User: The target is an outer membrane protein from Helicobacter: MKIKFLLGMILGFGFISSVYGAKSGVFIGADVGVNYHVSEGKVIFSSPGNAYTSESNDYLFDLSYGLRGGFQYYFTPKVGLRVVGAFGKGNYSEGEANDGETYGFFRYAGNVDFLYQFGSSEINQVGVFVGAGYEGIGGELKKLLDDTKGLPGHKYNTSGIFMNLGLQVIRDVHHQFDFIVRVPFYSYLERNFSTNTAQGNITINSSHKNNYSFNIAYTYVF

The starting nanobody, numbered sequentially rather than by an antibody scheme, is: QVQLVESGGGLVRPGGSLRLSCAASGSIFPIDYMGWYRQAPGKQRELVARIFISGSTKYADSVKGRFTISRDNAKNAVYLQMNSLKPEDTAVYYCNAGDLFMPSQEYWGQGTQVTVSS

Predicted complex (target, then binder):
């Protein structure tokens, strides 16, 4: 009875999706994105009667592409939820100062989005979404972060929570075009270090963040 | 102020060996990576080898198995043992140090000539 009830609920979700039309279901697609990184560094030299601060900022962009899929369920024609799984690849660039060296990465993520459609017709819609999830990286970029072990006063993260939000355009019920802003709530690297030298105290405060990304996705909902 | 000073370049016959050295001086603080780039006449500068404070290494494919990079973290010094040298290895070799996550905090040496010729 419990197994039959669970199968009935699964089939019932499919059946309910059919009743509320073509907007609920499984989806699969692809995305491309631009990832925005900010490196901030401050070096402070302090001695009796003197203090000097050197600040630097680096703004880095890299490209990524990937596949995504999941399922979505609309409780009403306007309000729904989706569960998204995504896997992407890209190249992290250290900037042109080091001859444009790049480090391959892959990213894996899962998230849940709240969906709201403003609507214009049942087959063509414009809407918004907001959601949260968890992501992680691997490949050469993860190895590069791991290789910072041994630096005093540092910590790093290769995974963490993120939020996203954006616009969705739906054409002909099945074609979904998403414009996504993703905001990670963690830093890849932070460093806070102080030491005394013969010339005075040196303090280093630095961070490297994947501040946000812009992604365009196309998915087909079955 | 970190200054990088290279040594060990010179003229060597094909199949010979050279050992490059580079030391960081001035204000001493831990540096994430140290390494070597090279630039042949009319070519773009390329990474030869890099070693991180962790001890991990990266080599260009063209030098794997022939070149060995090492570092002394206490001295902020880096070494490149170059064996089985080929005429294609002829270039100016530059010492480099910095932090890949803080690209603007990067240091270069003035370069040392390596010439592989009979």
């Amino acid at each position: 009875m419990k197994i039959k009830f669970l199968l009935g609920m699964i089939l019932g979700f499919g059946f309910i999706s059919s009743v509320y039309g073509a907007k609920s279901g499984v989806f699969i697609g692809a995305d491309v994105g631009v990832n925005y990184h900010v490196s901030e560094g401050k070096v402070i030299f302090s001695s009796p009667g003197n203090a000097y601060t050197s600040e630097s900022n680096d703004y880095l962009f890299d490209l990524s592409y990937g596949l995504r899929g999941g399922f979505q369920y609309y409780f009403t024609p306007k309000v729904g939820l989706r569960v998204v799984g995504a896997f992407g690849k890209g190249n992290y660039s250290e900037g042109e100062a080091n001859d444009g060296e790049t480090y391959g990465f892959f990213r894996y993520a899962g998230n849940v989005d709240f969906l709201y459609q403003f609507g214009s017709s049942e087959i063509n819609q414009v809407g918004v979404f907001v959601g949260a999830g968890y992501e992680g990286i691997g490949g050469e970029l993860k190895k590069l972060l791991d290789d910072t072990k041994g630096l005093p006063g540092h910590k790093y993260n290769t995974s963490g929570i993120f939020m996203n939000l954006g616009l969705q355009v739906i054409r002909d019920v099945h074609h979904q075009f998403d414009f996504i802003v993703r905001v990670p709530f963690y830093s890849y690297l932070e460093r806070n270090f102080s030491t005394n030298t013969a010339q005075g105290n040196i303090t280093i405060n630095s961070s490297h963040k994947n501040n946000y990304s812009f992604n365009i996705a196309y998915t087909y909902v079955f | 102020q970190v200054q990088l000073v290279e040594s060990g370049g010179g003229l060597v016959r094909p199949g010979g060996s050279l050992r490059l050295s580079c030391a960081a001086s001035g204000s001493i603080f831990p540096i994430d990576y140290m390494g070597w780039y090279r630039q042949a006449p009319g070519k773009q500068r390329e990474l030869v080898a890099r070693i991180f404070i962790s001890g991990s290494t990266k080599y260009a494919d063209s030098v794997k198995g022939r070149f060995t990079i090492s570092r002394d973290n206490a001295k902020n010094a880096v070494y490149l043992q170059m064996n089985s040298l080929k005429p294609e290895d002829t270039a100016v070799y530059y010492c480099n140090a910095g932090d890949l996550f803080m690209p603007s905090q990067e240091y270069w040496g003035q370069g040392t000539q390596v010439t592989v010729s009979s």

How does it sit?

Model: Every structure and every verdict on binding here is computed, not measured. In the binder's CDR3, Phe101 nestles among target residues including Tyr92, Leu141, Leu145 and Leu189. CDR2 meets the target helix bearing Leu144 and Asp147 and forms salt bridges to target Glu94 and Glu101. CDR1 rests against target Phe193 and Ile204.

User: What does S104K do?

Model: Binder Ser104, in CDR3, hydrogen-bonds to target Ser56 and Asp58. The prediction is essentially unchanged, so the starting design remains the incumbent. Lysine gives up those bonds but lies against target Ser56, which may compensate.

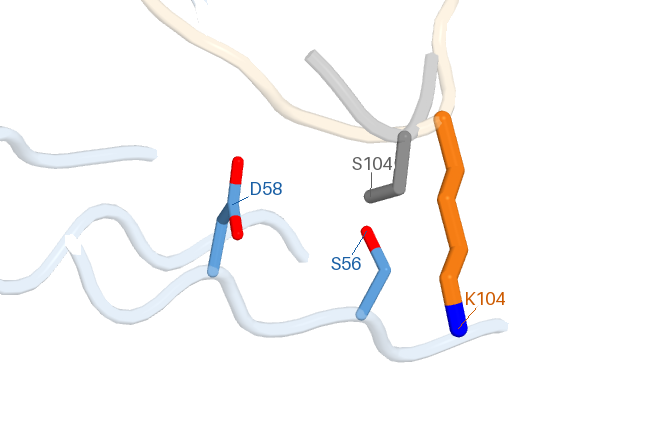
S104K is shown with the old side chain gray, the new one orange, and target Ser56 and Asp58 blue. These views use one predicted model apiece and draw its polar contacts as dashes; the text follows the consensus of the predictions, so the two can differ.

User: And M102P?

Model: The binder's Met102, in CDR3, touches target Gly41 and Ser206. This substitution brings a large predicted loss. No reliable pose emerges; proline may restrict the backbone in a way the loop cannot accommodate.

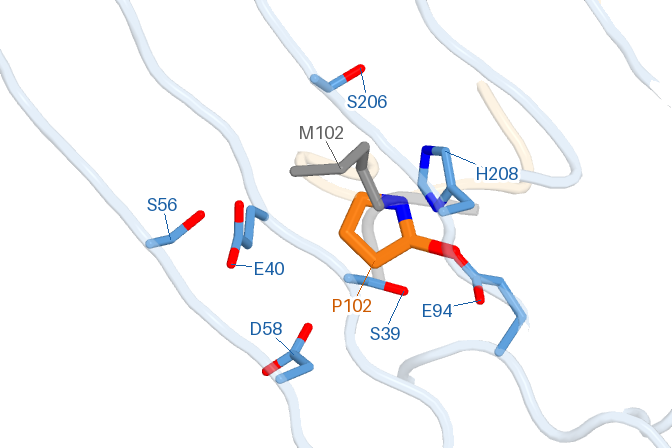
M102P is shown with target residues including Ser39, Asp58 and Ser206.

User: What about P103L?

Model: Binder Pro103, next along CDR3, rests on target Asp58. The predicted loss is large. The variant cannot be placed with confidence, perhaps because proline's ring holds the loop in shape.

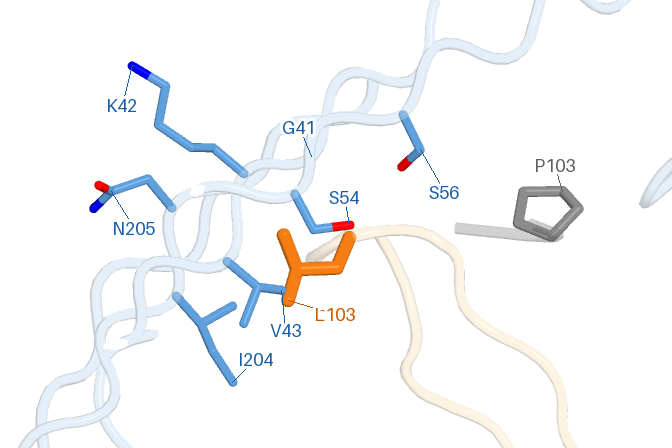
P103L is laid onto the earlier pose, near target Gly41, Val43, Ser56 and Ile204.

User: And P103F?

Model: This replaces the same proline against target Asp58, and also gives a large predicted loss. Its placement is uncertain too, suggesting that aromatic bulk cannot stand in for proline's geometry.

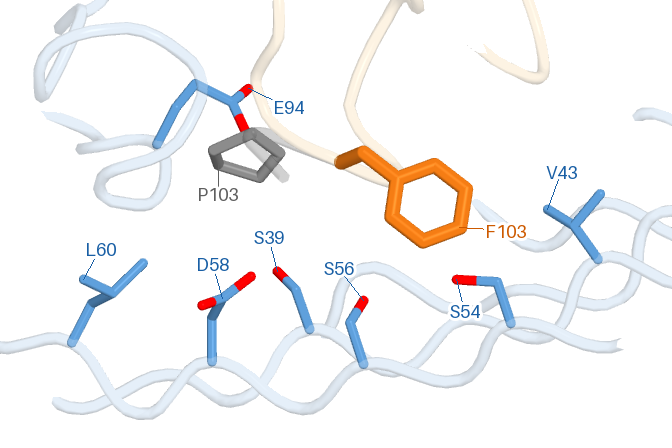
P103F appears with target residues including Asp58, Leu60 and Glu94.

User: How does S56T fare?

Model: The binder's Ser56, in CDR2, hydrogen-bonds to target Asp147. A large predicted gain makes this variant the incumbent. Threonine keeps the bond and also touches target Leu144, probably through its extra methyl group. Elsewhere, binder Phe52 trades target Asp147 for Tyr103, and binder Lys58 gains a hydrogen bond to the backbone of target Thr102.

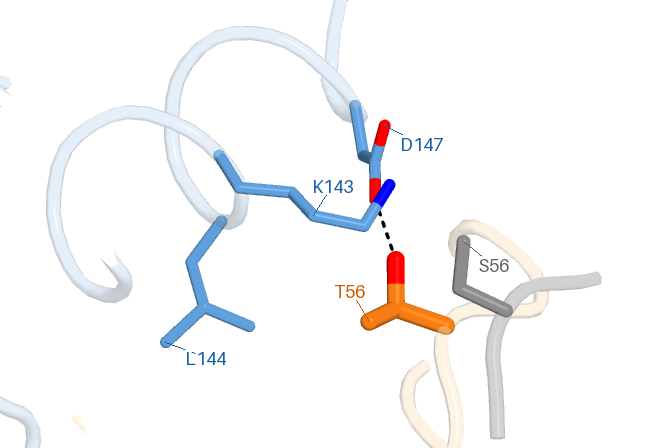
S56T is shown beside target Lys143, Leu144 and Asp147.

User: What does S104K do on this background?

Model: Binder Ser104 now bonds to target Asp58 through both backbone and side chain. This time there is a large predicted loss. Lysine only grazes target Asn57 and Asp58, and binder Thr56 loses target Leu144. A substitution tolerated earlier apparently disturbs the improved arrangement.

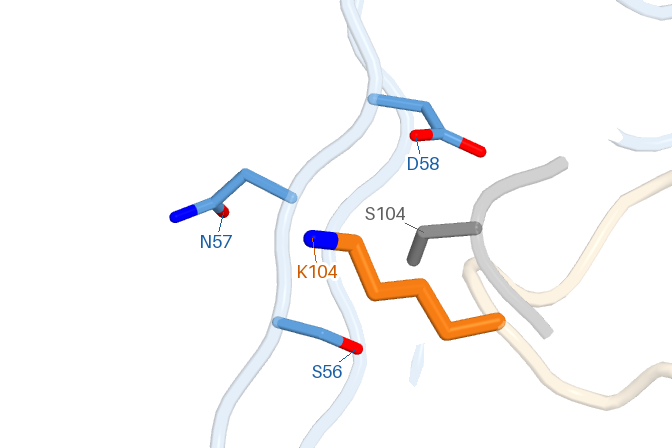
S104K appears with target Ser56, Asn57 and Asp58.

User: What about Q105R?

Model: Binder Gln105, in CDR3, scarcely reaches target Ser56. The result is a predicted gain, and the incumbent now carries both S56T and Q105R. Arginine merely brushes target Gly41, Ser56 and Ile204, so the contacts do not explain the improvement.

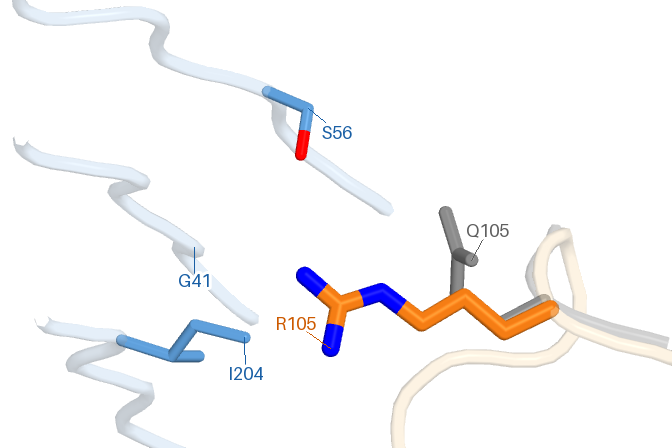
Q105R is shown with target Gly41, Ser56 and Ile204.

User: And P103V?

Model: In the incumbent, binder Pro103 lies against target Asp58 and Leu60. Valine produces a large predicted loss. Again there is no dependable pose, and since valine is close to proline in size, backbone shape seems a likelier cause than crowding.

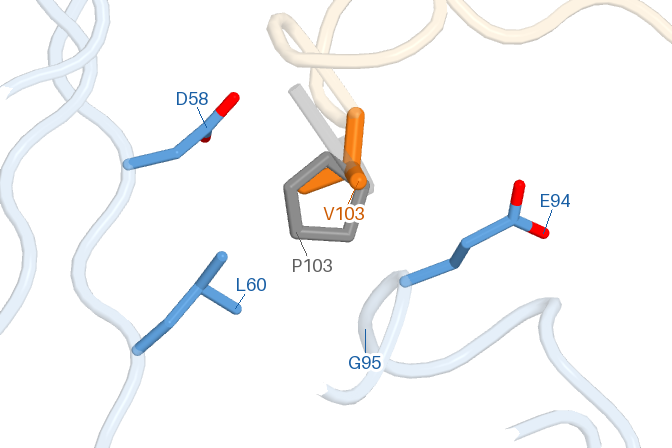
P103V appears with target Asp58, Leu60, Glu94 and Gly95.

User: What happens with the reversal, T56S?

Model: Binder Thr56 touches target Leu144 and bonds to target Asp147. Reverting causes a large predicted loss. Serine retains the bond but loses the leucine contact, and the pose shifts, costing CDR1 some contacts. This supports the inference that the methyl group helps seat the binder.

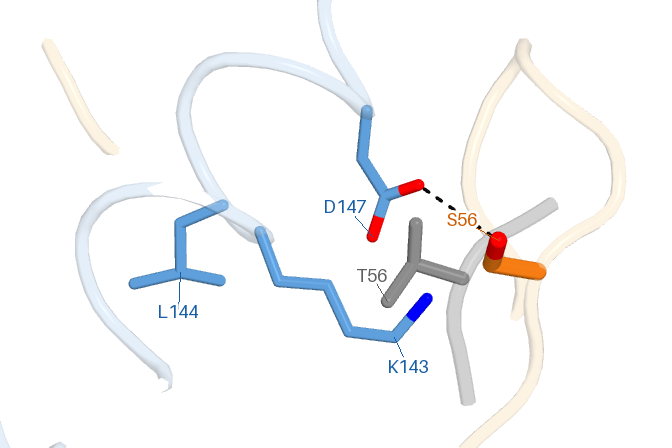
T56S is shown beside target Lys143, Leu144 and Asp147.

User: How about F29S?

Model: The binder's Phe29, in CDR1, spreads across target Phe193, Ser194, Thr195, Ile202 and Ile204. The variant shows a predicted loss. Serine makes no lasting contact, presumably being too small and polar to cover these strands.

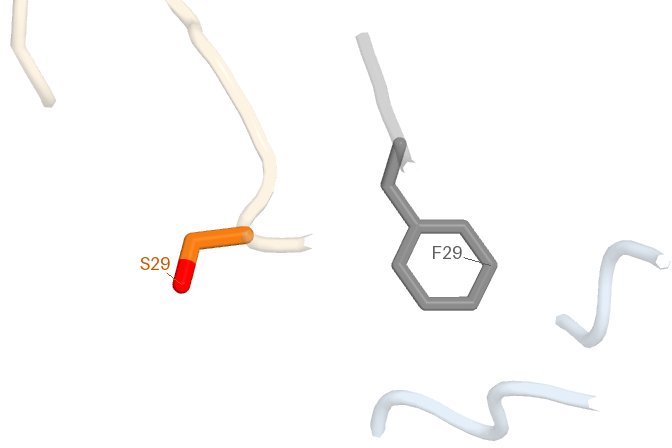
F29S is shown with the old binder laid onto the new pose and no target residue close enough to draw.

User: And I53D?

Model: Binder Ile53, in CDR2, lightly touches target Leu151 and His154. A predicted loss follows. Aspartate still skims that leucine, while binder Phe29 loses target Phe193, Ser194 and Thr195. A charge beside leucine may be unfavorable, though such faint contacts explain little.

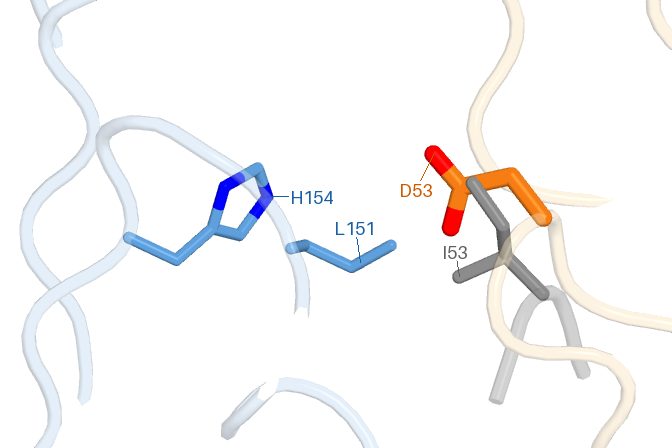
I53D appears with target Leu151 and His154.

User: What does S54P do?

Model: The binder's Ser54, in CDR2, sits against target Asp147. Here the predicted loss is large. Proline touches target Asp147 and Leu151, but binder Phe29 sheds the same strand contacts. A stiffened CDR2 may alter how the whole binder sits.

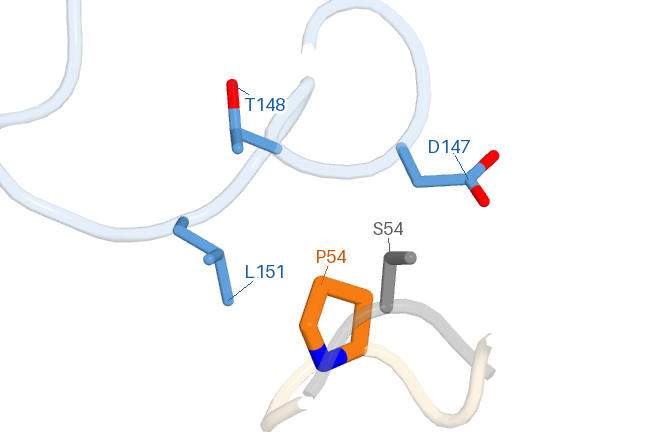
S54P is shown with target Asp147, Thr148 and Leu151.

User: What about L100F?

Model: Binder Leu100, in CDR3, contacts target Tyr92 and Tyr103, with a backbone hydrogen bond to the former. The substitution yields a large predicted loss. Phenylalanine additionally reaches target Glu94 and Leu144, but the bond disappears and CDR1's contacts rearrange. The larger ring plausibly displaces the binder.

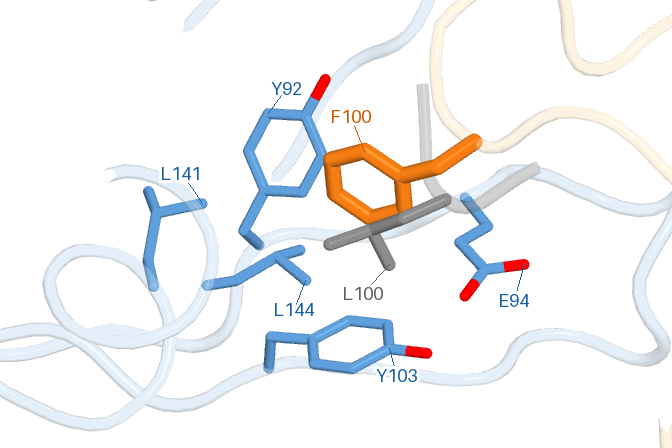
L100F appears among target Tyr92, Glu94, Tyr103, Leu141 and Leu144.

User: And M102Q?

Model: Binder Met102 now lies against target Ser39, Gly41 and Asp58. Glutamine comes out as a predicted loss. It exchanges that packing for a hydrogen bond to the backbone of target Glu40, and binder Phe29 again loses contacts. Methionine's flexible, nonpolar chain seems to fit better.

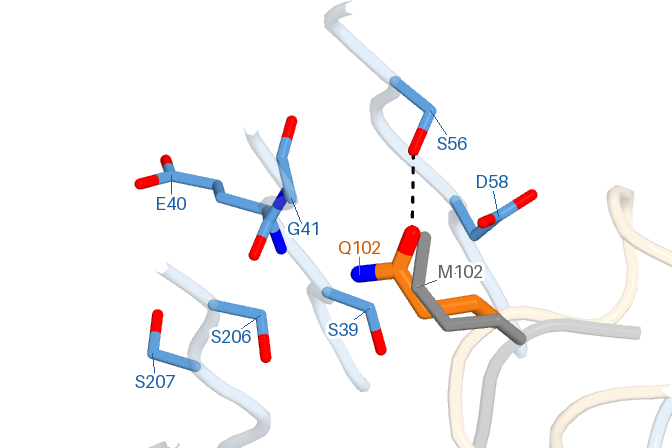
M102Q is shown with target residues including Ser39, Glu40, Gly41 and Asp58.

User: How does I28N fare?

Model: The binder's Ile28, in CDR1, leans on target Ile202. This variant suffers a large predicted loss. Asparagine finds no stable partner, and binder Thr56 loses target Leu144, suggesting that the isoleucine pair helps steady the wider interface.

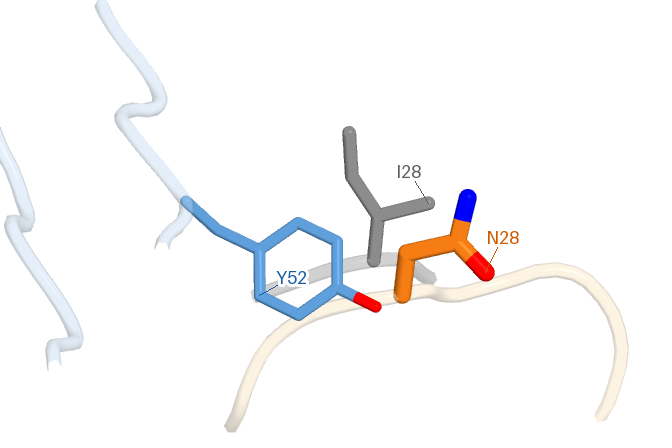
I28N is shown near target Tyr52, with the old binder laid onto the new pose.

User: Which design is best overall?

Model: The incumbent with S56T and Q105R, a large predicted gain over the start, with a confidently modelled interface: QVQLVESGGGLVRPGGSLRLSCAASGSIFPIDYMGWYRQAPGKQRELVARIFISGTTKYADSVKGRFTISRDNAKNAVYLQMNSLKPEDTAVYYCNAGDLFMPSREYWGQGTQVTVSS

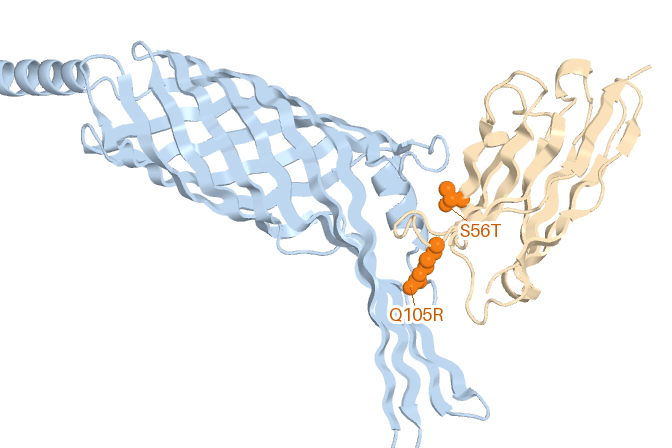
The whole complex shows the target in pale blue, the binder in pale orange, and the S56T and Q105R side chains as orange spheres.

User: What does this target want from a binder?

Model: The predictions favor hydrophobic Ile28 and Phe29 in CDR1 against the target's strands, and Thr56 in CDR2, which serves both target Leu144 and Asp147. In CDR3 they favor aliphatic Leu100, flexible Met102, rigid Pro103, hydrogen-bonding Ser104 and, for unclear reasons, Arg105. Binder Phe101 fills a largely hydrophobic pocket, while binder Arg50 and Lys58 pair with target glutamates, though no variant tests these three.

The predictions discourage polar replacements at binder positions 28, 29, 53 and 102, proline at 54 or 102, an aromatic ring at 100, lysine at 104 alongside Thr56, and replacing Pro103. Extra local contact appears to be worth little when it costs contacts elsewhere.